# Nanobody substitutions against a Chryseobacterium group plasmid stabilization protein

Target, a plasmid stabilization protein or possibly one domain of it: MKIEVTERFRDKVKRQMQYIALDKPLAAKKLNQLIFRKIKNISNYPKINRKSIFFEDENIRDLIVKGYLIVYEILSDEDKIVVFGFYKWEEKL

Starting nanobody (numbered sequentially, not by an antibody scheme): QVQLVESGGGLVQAGGSLRLSCAASGATFSLIAMTWFRQAPGKEREFVAAVNWSGSYTTYLPSVKGRFTISRDNAKNTVYLQMSSLKPEDTAVYYCGGLQVSRSNRYDLRQYWGQGTQVTVSS

A model of the two together, with the target as the first chain:
Amino acid sequence: MKIEVTERFRDKVKRQMQYIALDKPLAAKKLNQLIFRKIKNISNYPKINRKSIFFEDENIRDLIVKGYLIVYEILSDEDKIVVFGFYKWEEKL
Amino acid sequence: QVQLVESGGGLVQAGGSLRLSCAASGATFSLIAMTWFRQAPGKEREFVAAVNWSGSYTTYLPSVKGRFTISRDNAKNTVYLQMSSLKPEDTAVYYCGGLQVSRSNRYDLRQYWGQGTQVTVSS
């Protein structure tokens, strides 16, 4: 499946990474790389992540990366995945 | 254009209970999800609980699971957080959050926050 990332998602991630980088630029760079690596891996197993807590739709999934919630939709009829939601999710591990 | 107003915070002894309310007002559309976050002094804001539109799906911070219950009354545009077995560690400002899907772009999620309500749990 092809991965499509919305402009708004990219902007939100960019703003958050810029904020982190004010104090910890290496951590921001590593986190940015981790986020997009995890997104790329969705194409292999689109339903491996849990159903979104915000939507009543089996095709909308939540990916959690380092306290961030990444929301995507599986569009099977179009053979693509749209990554669109980015929230700061402060979950301790 | 959505406004969220929390109420119900206060001072309570450990082991006690509180019920927080969050009233939503503004635009004519429905929010798709409501959340509670909290922020203790010197800490980052942390997720507490969330509920979807129908109330059929809820999730909780592991440390509050079994003690806190989130619920939503869509007729009143209000979300509740019933807190029981409160601990001093639950002391924080509690923020109501809301998620709205844009009418013009289904992928444009807008997040709204209330002003916060203080919960203080004494030992």

All structures and outcomes here were predicted computationally, and none was tested experimentally.

## Candidate 1: Y57->K, Y107->H, Q111->D

With these substitutions, the model suggested, the binder might well hold the target more avidly than the starting design did. In CDR3, Q111 had only rested on target Y87, whereas D111 also formed a salt bridge with target K12. H107 kept the tyrosine's hydrogen bond to target E73 and its packing on V82 and F84. In CDR2, K57 stayed against target I53 and added a hydrogen bond to the backbone of S52. The new polar pairings plausibly helped, though their shares could not be separated. This became the current lead.

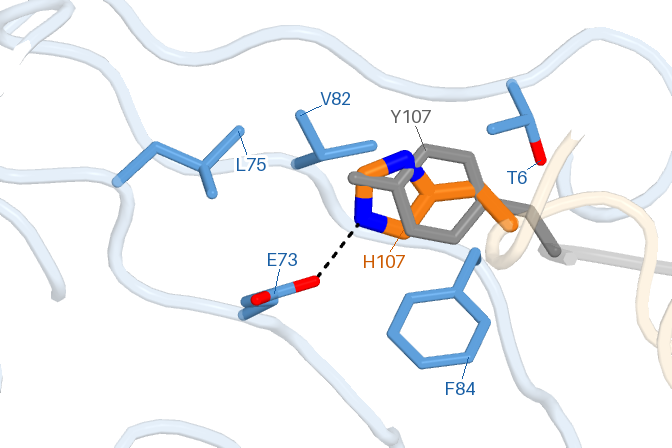
Y107->H near target T6, E73, L75, V82 and F84, with the old side chain gray, the new one orange and target residues blue. These views use one predicted model apiece and draw its polar contacts as dashes; the description keeps to bonds found in a majority of the models.

## Candidate 2: I32->R, S56->R, L109->I

Once these substitutions were made, the binder was predicted to bind more loosely than the current lead. I32 in CDR1 had lain against target F55, but arginine only grazed F54. R56 lost the serine's hydrogen bond to target E56 and, despite its opposite charge, found no lasting partner. I109 still met target F84 and Y87 and gained a backbone hydrogen bond to R8, so the arginines seemed the likelier problem. The lead stayed.

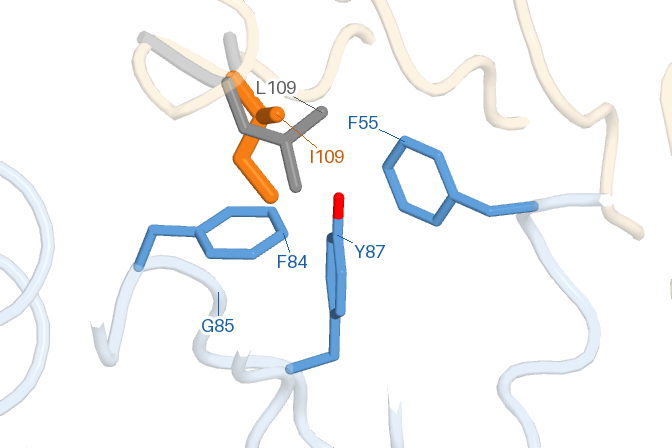
L109->I beside target F55, F84, G85 and Y87.

## Candidate 3: A50->D, R110->N

The computed outcome was a loss of binding, and the lead was kept. A50 in CDR2 had hardly reached target F54, while D50 packed on and hydrogen-bonded to target W89. N110 replaced a like-charge contact with target R8 by a hydrogen bond. Both looked attractive locally, but the pose shifted, separating binder E46 from target E90 and binder K57 from the target S52 backbone. That rearrangement may have outweighed the new bonds.

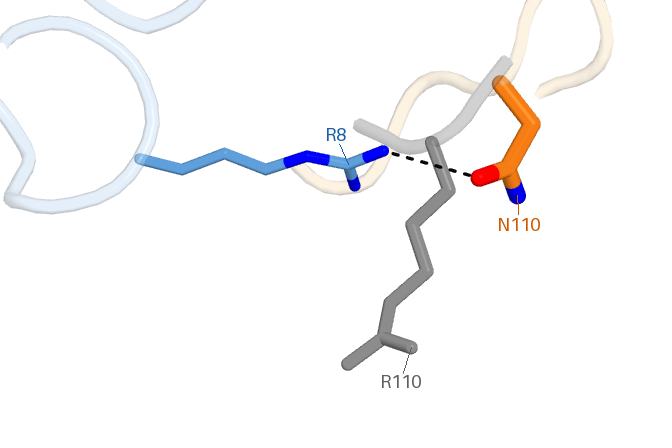
R110->N beside target R8.

## Candidate 4: D108->E, D111->H

This variant's affinity was estimated to be below that of the current lead, and it was dropped. The two CDR3 aspartates had formed salt bridges with R8 and K12 on the target's helix. E108 kept the charge but made no persistent contact, and H111 retained only the packing on target Y87. Losing both bridges was the likely cost, and the longer glutamate suggested that reach mattered as well as charge.

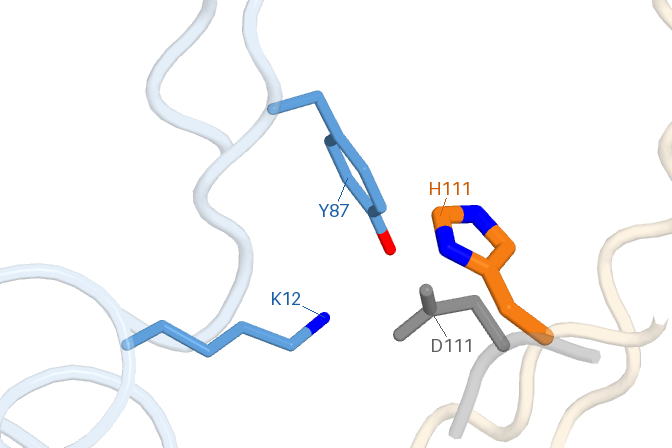
D111->H beside target K12 and Y87.

## Candidate 5: K57->S, L109->D

These substitutions appeared to impair predicted binding severely, and the lead stayed. The model could not place the variant reliably, so its contacts were unknown. In the lead, K57 had engaged target S52 and I53, and L109 had packed on target F84 and Y87. Putting a carboxylate against those rings was probably costly, although the shorter serine may have contributed.

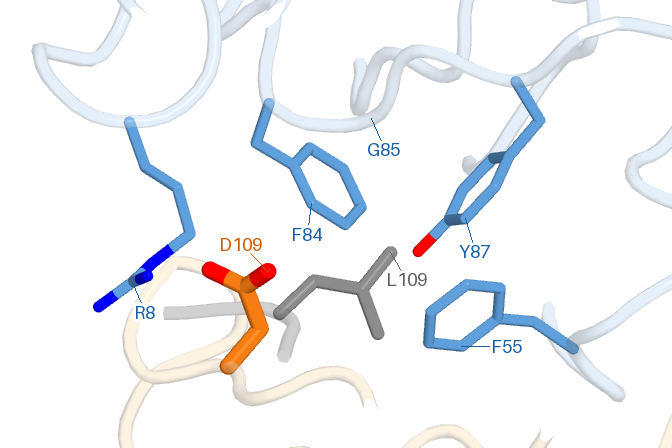
L109->D, laid onto the earlier design's pose, with target R8, F55, F84, G85 and Y87.

## Candidate 6: I32->T, D111->L

With this pair, the binder was expected to hold the target less avidly, and the lead was unchanged. Again no trustworthy pose emerged. Threonine offered less nonpolar surface than I32 had presented to target F55, and leucine could not reproduce the salt bridge from D111 to target K12. Either could have mattered.

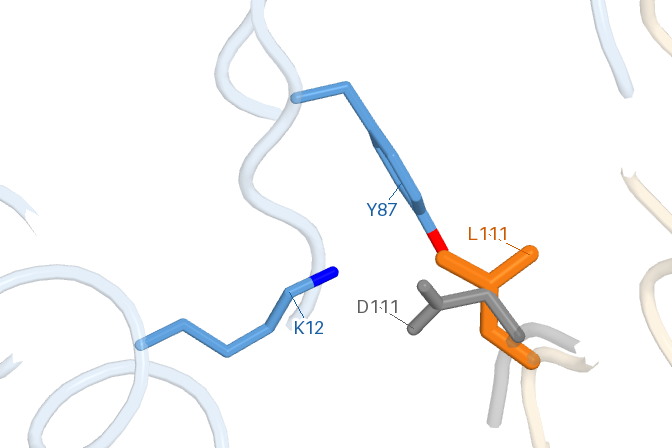
D111->L, laid onto the earlier design's pose, with target K12 and Y87.

## Candidate 7: I32->L, L99->I

Once these isomers were exchanged, the modelled binding was far looser, and the variant was discarded. I32 had contacted target F55, and L99 in CDR3 had met target F54 and Y87. Both positions stayed hydrophobic, with only their branching altered. The variant's placement was too uncertain for contacts to explain so large a drop.

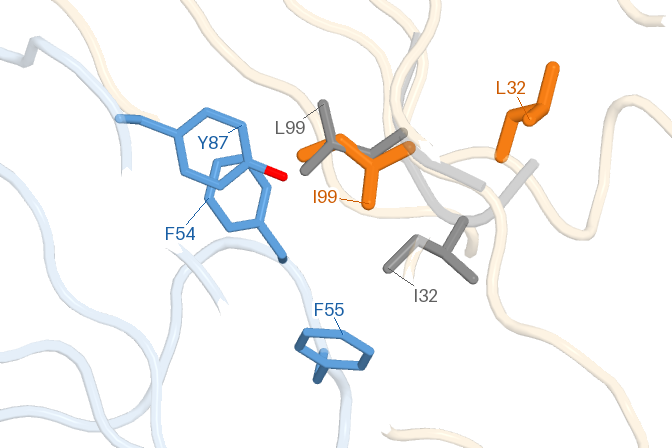
L99->I and I32->L with target F54, F55 and Y87.

## Candidate 8: K57->Q, L109->M, R110->M

The predicted result was a loss of binding, leaving the lead in place. Q57 kept the hydrogen bond to the target S52 backbone but lost the lysine's packing on I53. M109 added target F55 to the leucine's F84 and Y87 contacts. M110 removed a like-charge pairing with target R8 but also stopped packing there. The lost packing at binder positions 57 and 110 may have outweighed the gain.

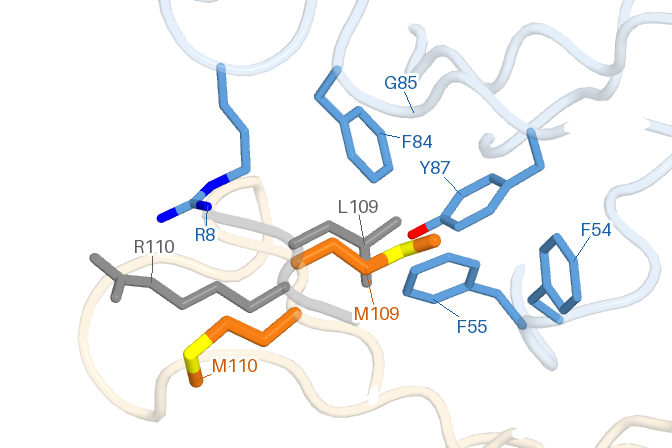
L109->M and R110->M with target R8, F54, F55, F84, G85 and Y87.

## Candidate 9: S56->D, L99->I, V101->I

Affinity was estimated to be lower than the current lead's, so these were not kept. I99 still met target F54 and Y87, and I101 met target F55 as valine had. The clearest change was in CDR2, where S56 had hydrogen-bonded to target E56 and D56 instead set a negative charge beside it. Repulsion was a reasonable explanation, though binder E46 also left target E90.

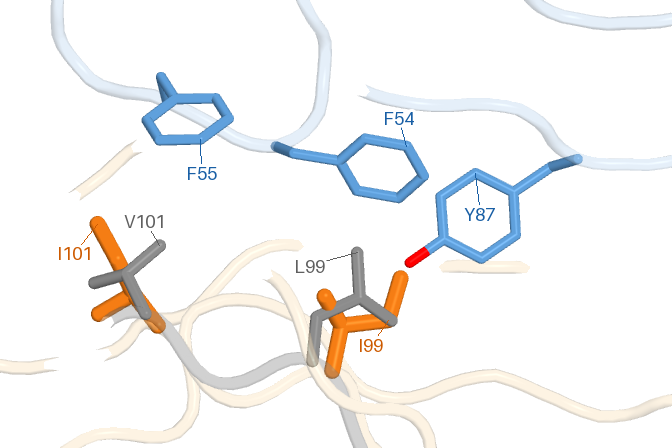
L99->I and V101->I with target F54, F55 and Y87.

## Candidate 10: F29->S, L99->I

This pair appeared to improve predicted binding and became the current lead. Neither residue at CDR1 position 29 had lasting contact with the target, and I99 kept the leucine's partners, target F54 and Y87. Binder A50 gained packing on target W89, while binder R110 lost its packing on R8. The contacts did not clearly explain the gain. The result did suggest that the other substitutions, or the combinations, had hurt candidates 7 and 9.

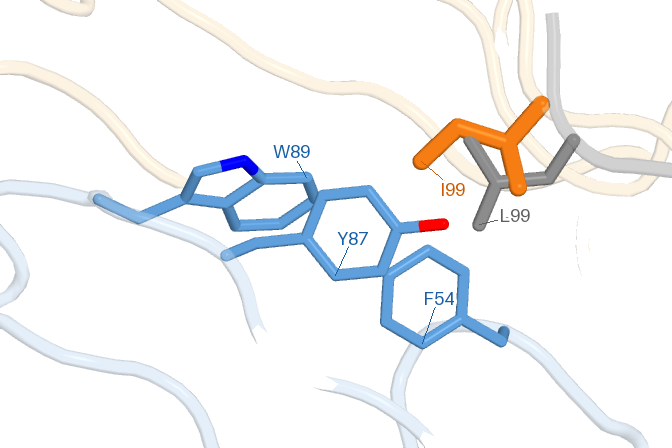
L99->I with target F54, Y87 and W89.

## Candidate 11: K57->F, I99->L

With these substitutions, the binder was predicted to engage the target less avidly, and the lead held. F57 only brushed target I53 and E56 and could not make the lysine's hydrogen bond to the S52 backbone, a plausible cost. L99 kept target F54 and Y87. Nearby packing was reshuffled: binder F37 and W113 reached target Y87, while binder I32, A50 and L109 lost target F54, W89 and Y87, respectively.

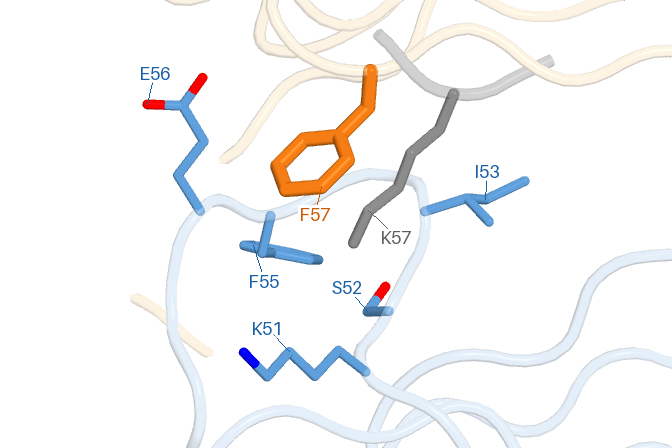
K57->F with target K51, S52, I53, F55 and E56.

## Candidate 12: S30->G, L31->I, L109->W

Once these were adopted, the binder was computed to bind more tightly, making this the current lead. CDR1 positions 30 and 31 had no persistent target contact before or after. L109 had packed on target F84 and Y87, and the broad indole of W109 extended this to F54, F55, V71 and G85. Binder T35 also gained a hydrogen bond to target Y87, as binder D111 lost one. Fuller coverage of this hydrophobic patch was the likeliest explanation, although the tryptophan was not tested alone.

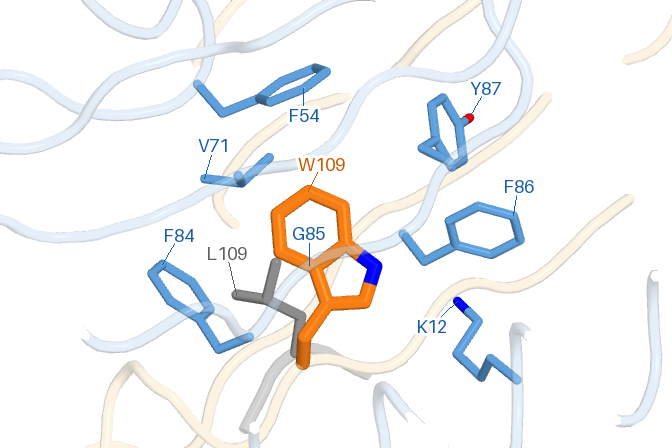
L109->W with target K12, F54, V71, F84, G85, F86 and Y87.

## Candidate 13: N52->I, R110->W

The modelled outcome was a gain in binding, and this became the current lead. In CDR2, N52 had hydrogen-bonded to target E56, whereas I52 packed among target I53, F54 and W89. W110 lay against target R8 without the arginine's like charge, and an indole can pair favorably with a cation. Binder S56 lost its bond to target E56, but binder I32 and A50 regained target F54 and W89. Added nonpolar packing and relief of repulsion may both have helped.

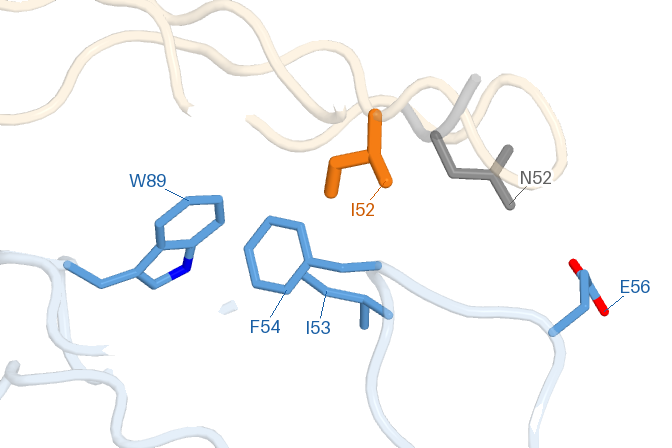
N52->I with target I53, F54, E56 and W89.

## Candidate 14: S54->T, D111->E

The estimated affinity fell below that of the current lead, which was retained. In CDR2, S54 had hydrogen-bonded to target E56, while T54 only packed there and bonded to the target F54 backbone instead. E111 preserved the salt bridge to target K12 and the packing on Y87. The redirected hydroxyl or the longer acid might have fitted less well, but the contacts did not settle which.

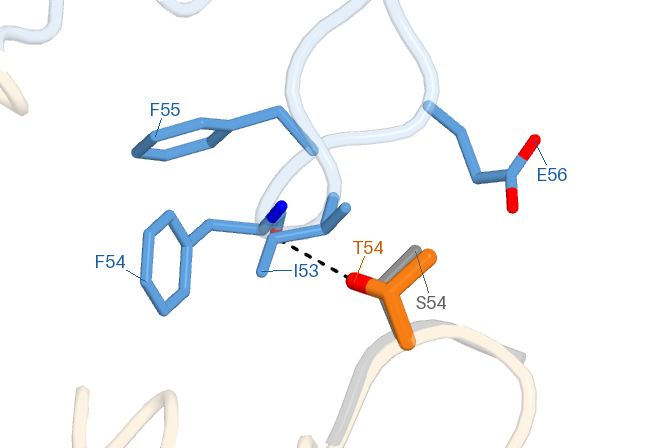
S54->T with target I53, F54, F55 and E56.

## Candidate 15: G30->S, I52->N, W109->L

These reversions appeared to impair predicted binding greatly and were not kept. Binder position 30 remained without lasting contact. N52 only skimmed the target loop and no longer packed on W89. L109 met target F84 and Y87 but gave up the tryptophan's packing on F54, V71 and G85 and its hydrogen bond to the F86 backbone. Binder T35 also left target Y87. New polar contacts, including a salt bridge from binder E44 to target K88, evidently did not compensate, which supported the joint importance of I52 and W109.

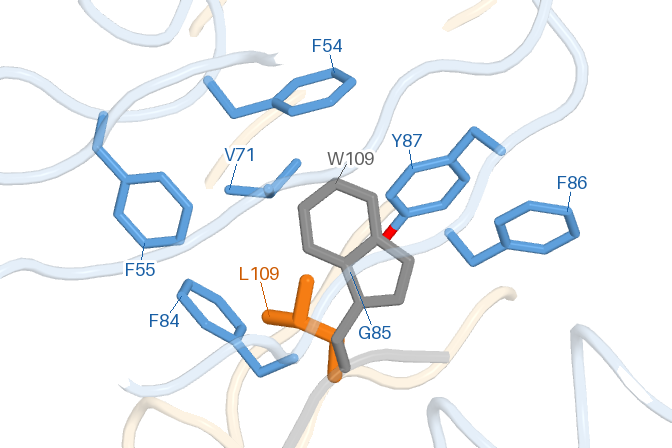
W109->L with target F54, F55, V71, F84, G85, F86 and Y87.

## Candidate 16: I52->V, T59->M, R106->K

With these substitutions, the binder was expected to bind much as before, so the lead stayed. V52 kept target I53 and F54 but fell short of W89. M59 in CDR2 kept the threonine's contact with target W89 and exchanged L93 for I53. In CDR3, K106 lost the arginine's packing on target I60 but preserved its F55 contact and salt bridges to D57 and E73. Conserving charge and hydrophobic character seemed sufficient.

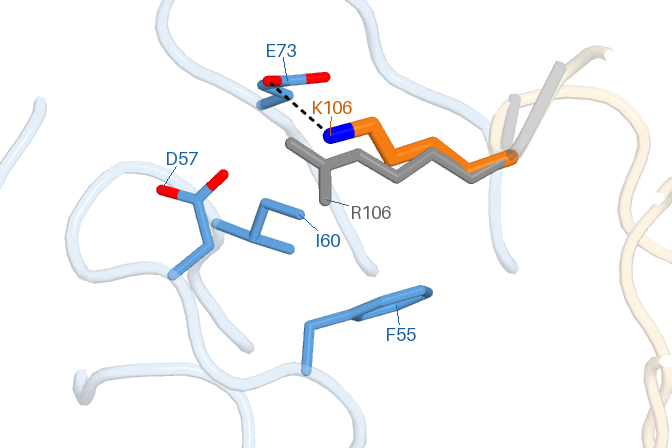
R106->K with target F55, D57, I60 and E73.

## Candidate 17: T59->M, H107->Y

Once this pair was introduced, predicted binding was looser, and the lead was unchanged. M59 added target I53 to the threonine's W89 and L93 contacts. Y107 kept the histidine's hydrogen bond to target E73 and its V82 and F84 contacts, and also packed on E73. The contacts therefore did not explain the decline. Because M59 had been tolerated in candidate 16, the tyrosine was the likelier cause, though its companions there differed.

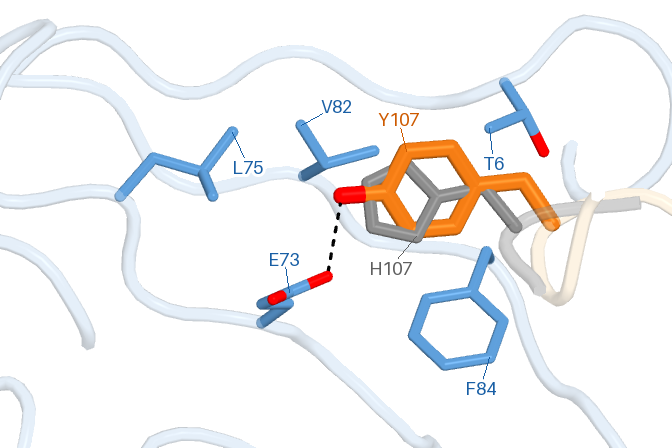
H107->Y with target T6, E73, L75, V82 and F84.

## Candidate 18: T35->V, T59->D

The computed outcome was no real change in binding, and the lead was kept. V35 in CDR1 lost the threonine's hydrogen bond to target Y87 but packed on both Y87 and W89. D59 traded packing on target W89 and L93 for a hydrogen bond to W89, while approaching the like charge of E90. Gains and losses may have cancelled.

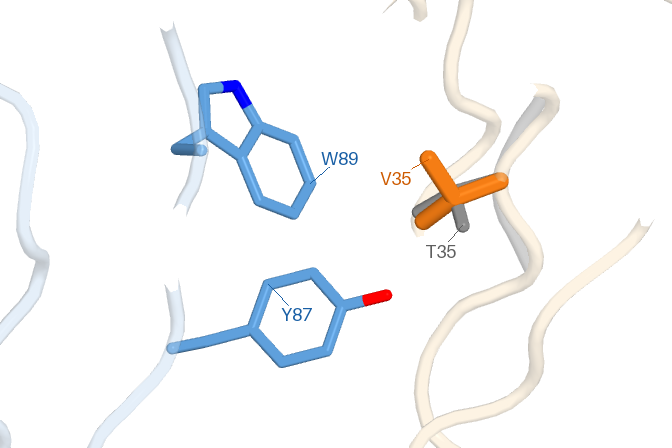
T35->V with target Y87 and W89.

## The overall best design

Candidate 13 was best overall, with far better predicted binding than the start and a confidently modelled interface. It carried F29->S, S30->G, L31->I, N52->I, Y57->K, L99->I, Y107->H, L109->W, R110->W and Q111->D.

Final sequence: QVQLVESGGGLVQAGGSLRLSCAASGATSGIIAMTWFRQAPGKEREFVAAVIWSGSKTTYLPSVKGRFTISRDNAKNTVYLQMSSLKPEDTAVYYCGGIQVSRSNRHDWWDYWGQGTQVTVSS

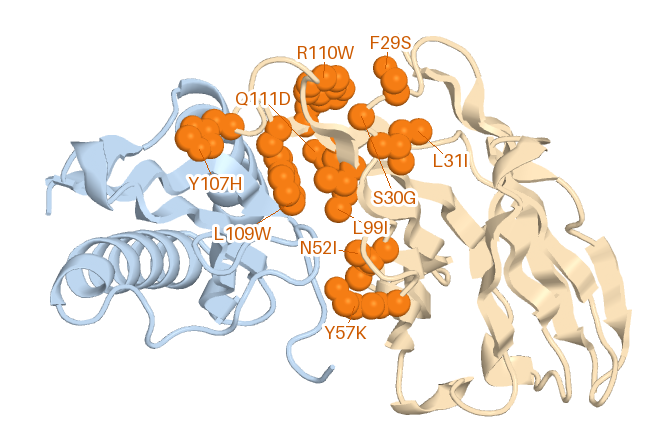
The whole final complex, with the target pale blue, the binder pale orange and side chains that differ from the start as orange spheres.

## What this target wants from a binder

The predictions favored hydrophobic coverage of the target's aromatic surface, most of it inferred from substitutions made in groups. Binder W109 covered target F54, V71, F84 and G85, and binder I52 met target I53, F54 and W89, with valine apparently tolerated. Binder I32 and I99 added packing on target F54, while I99 and framework F37 and W113 lay against target Y87.

Around this core, the predictions favored matched polar groups. Short acids at binder 108 and 111 paired with target R8 and K12, and an uncharged tryptophan at 110 rested on R8. A positive side chain at binder 106 met target D57 and E73, and histidine at 107 bonded to E73. Binder S54 bonded to target E56, and K57 reached the neighboring loop backbone. Binder positions 35 and 59 seemed more permissive.

The predictions disfavored variants that put charge at binder 32, 50 or 109, set an acid beside target E56, lengthened or removed the acids facing the helix, or shrank W109 while making position 52 polar. Extra contacts alone did not guarantee better predicted binding, particularly when the pose shifted or established pairings were lost.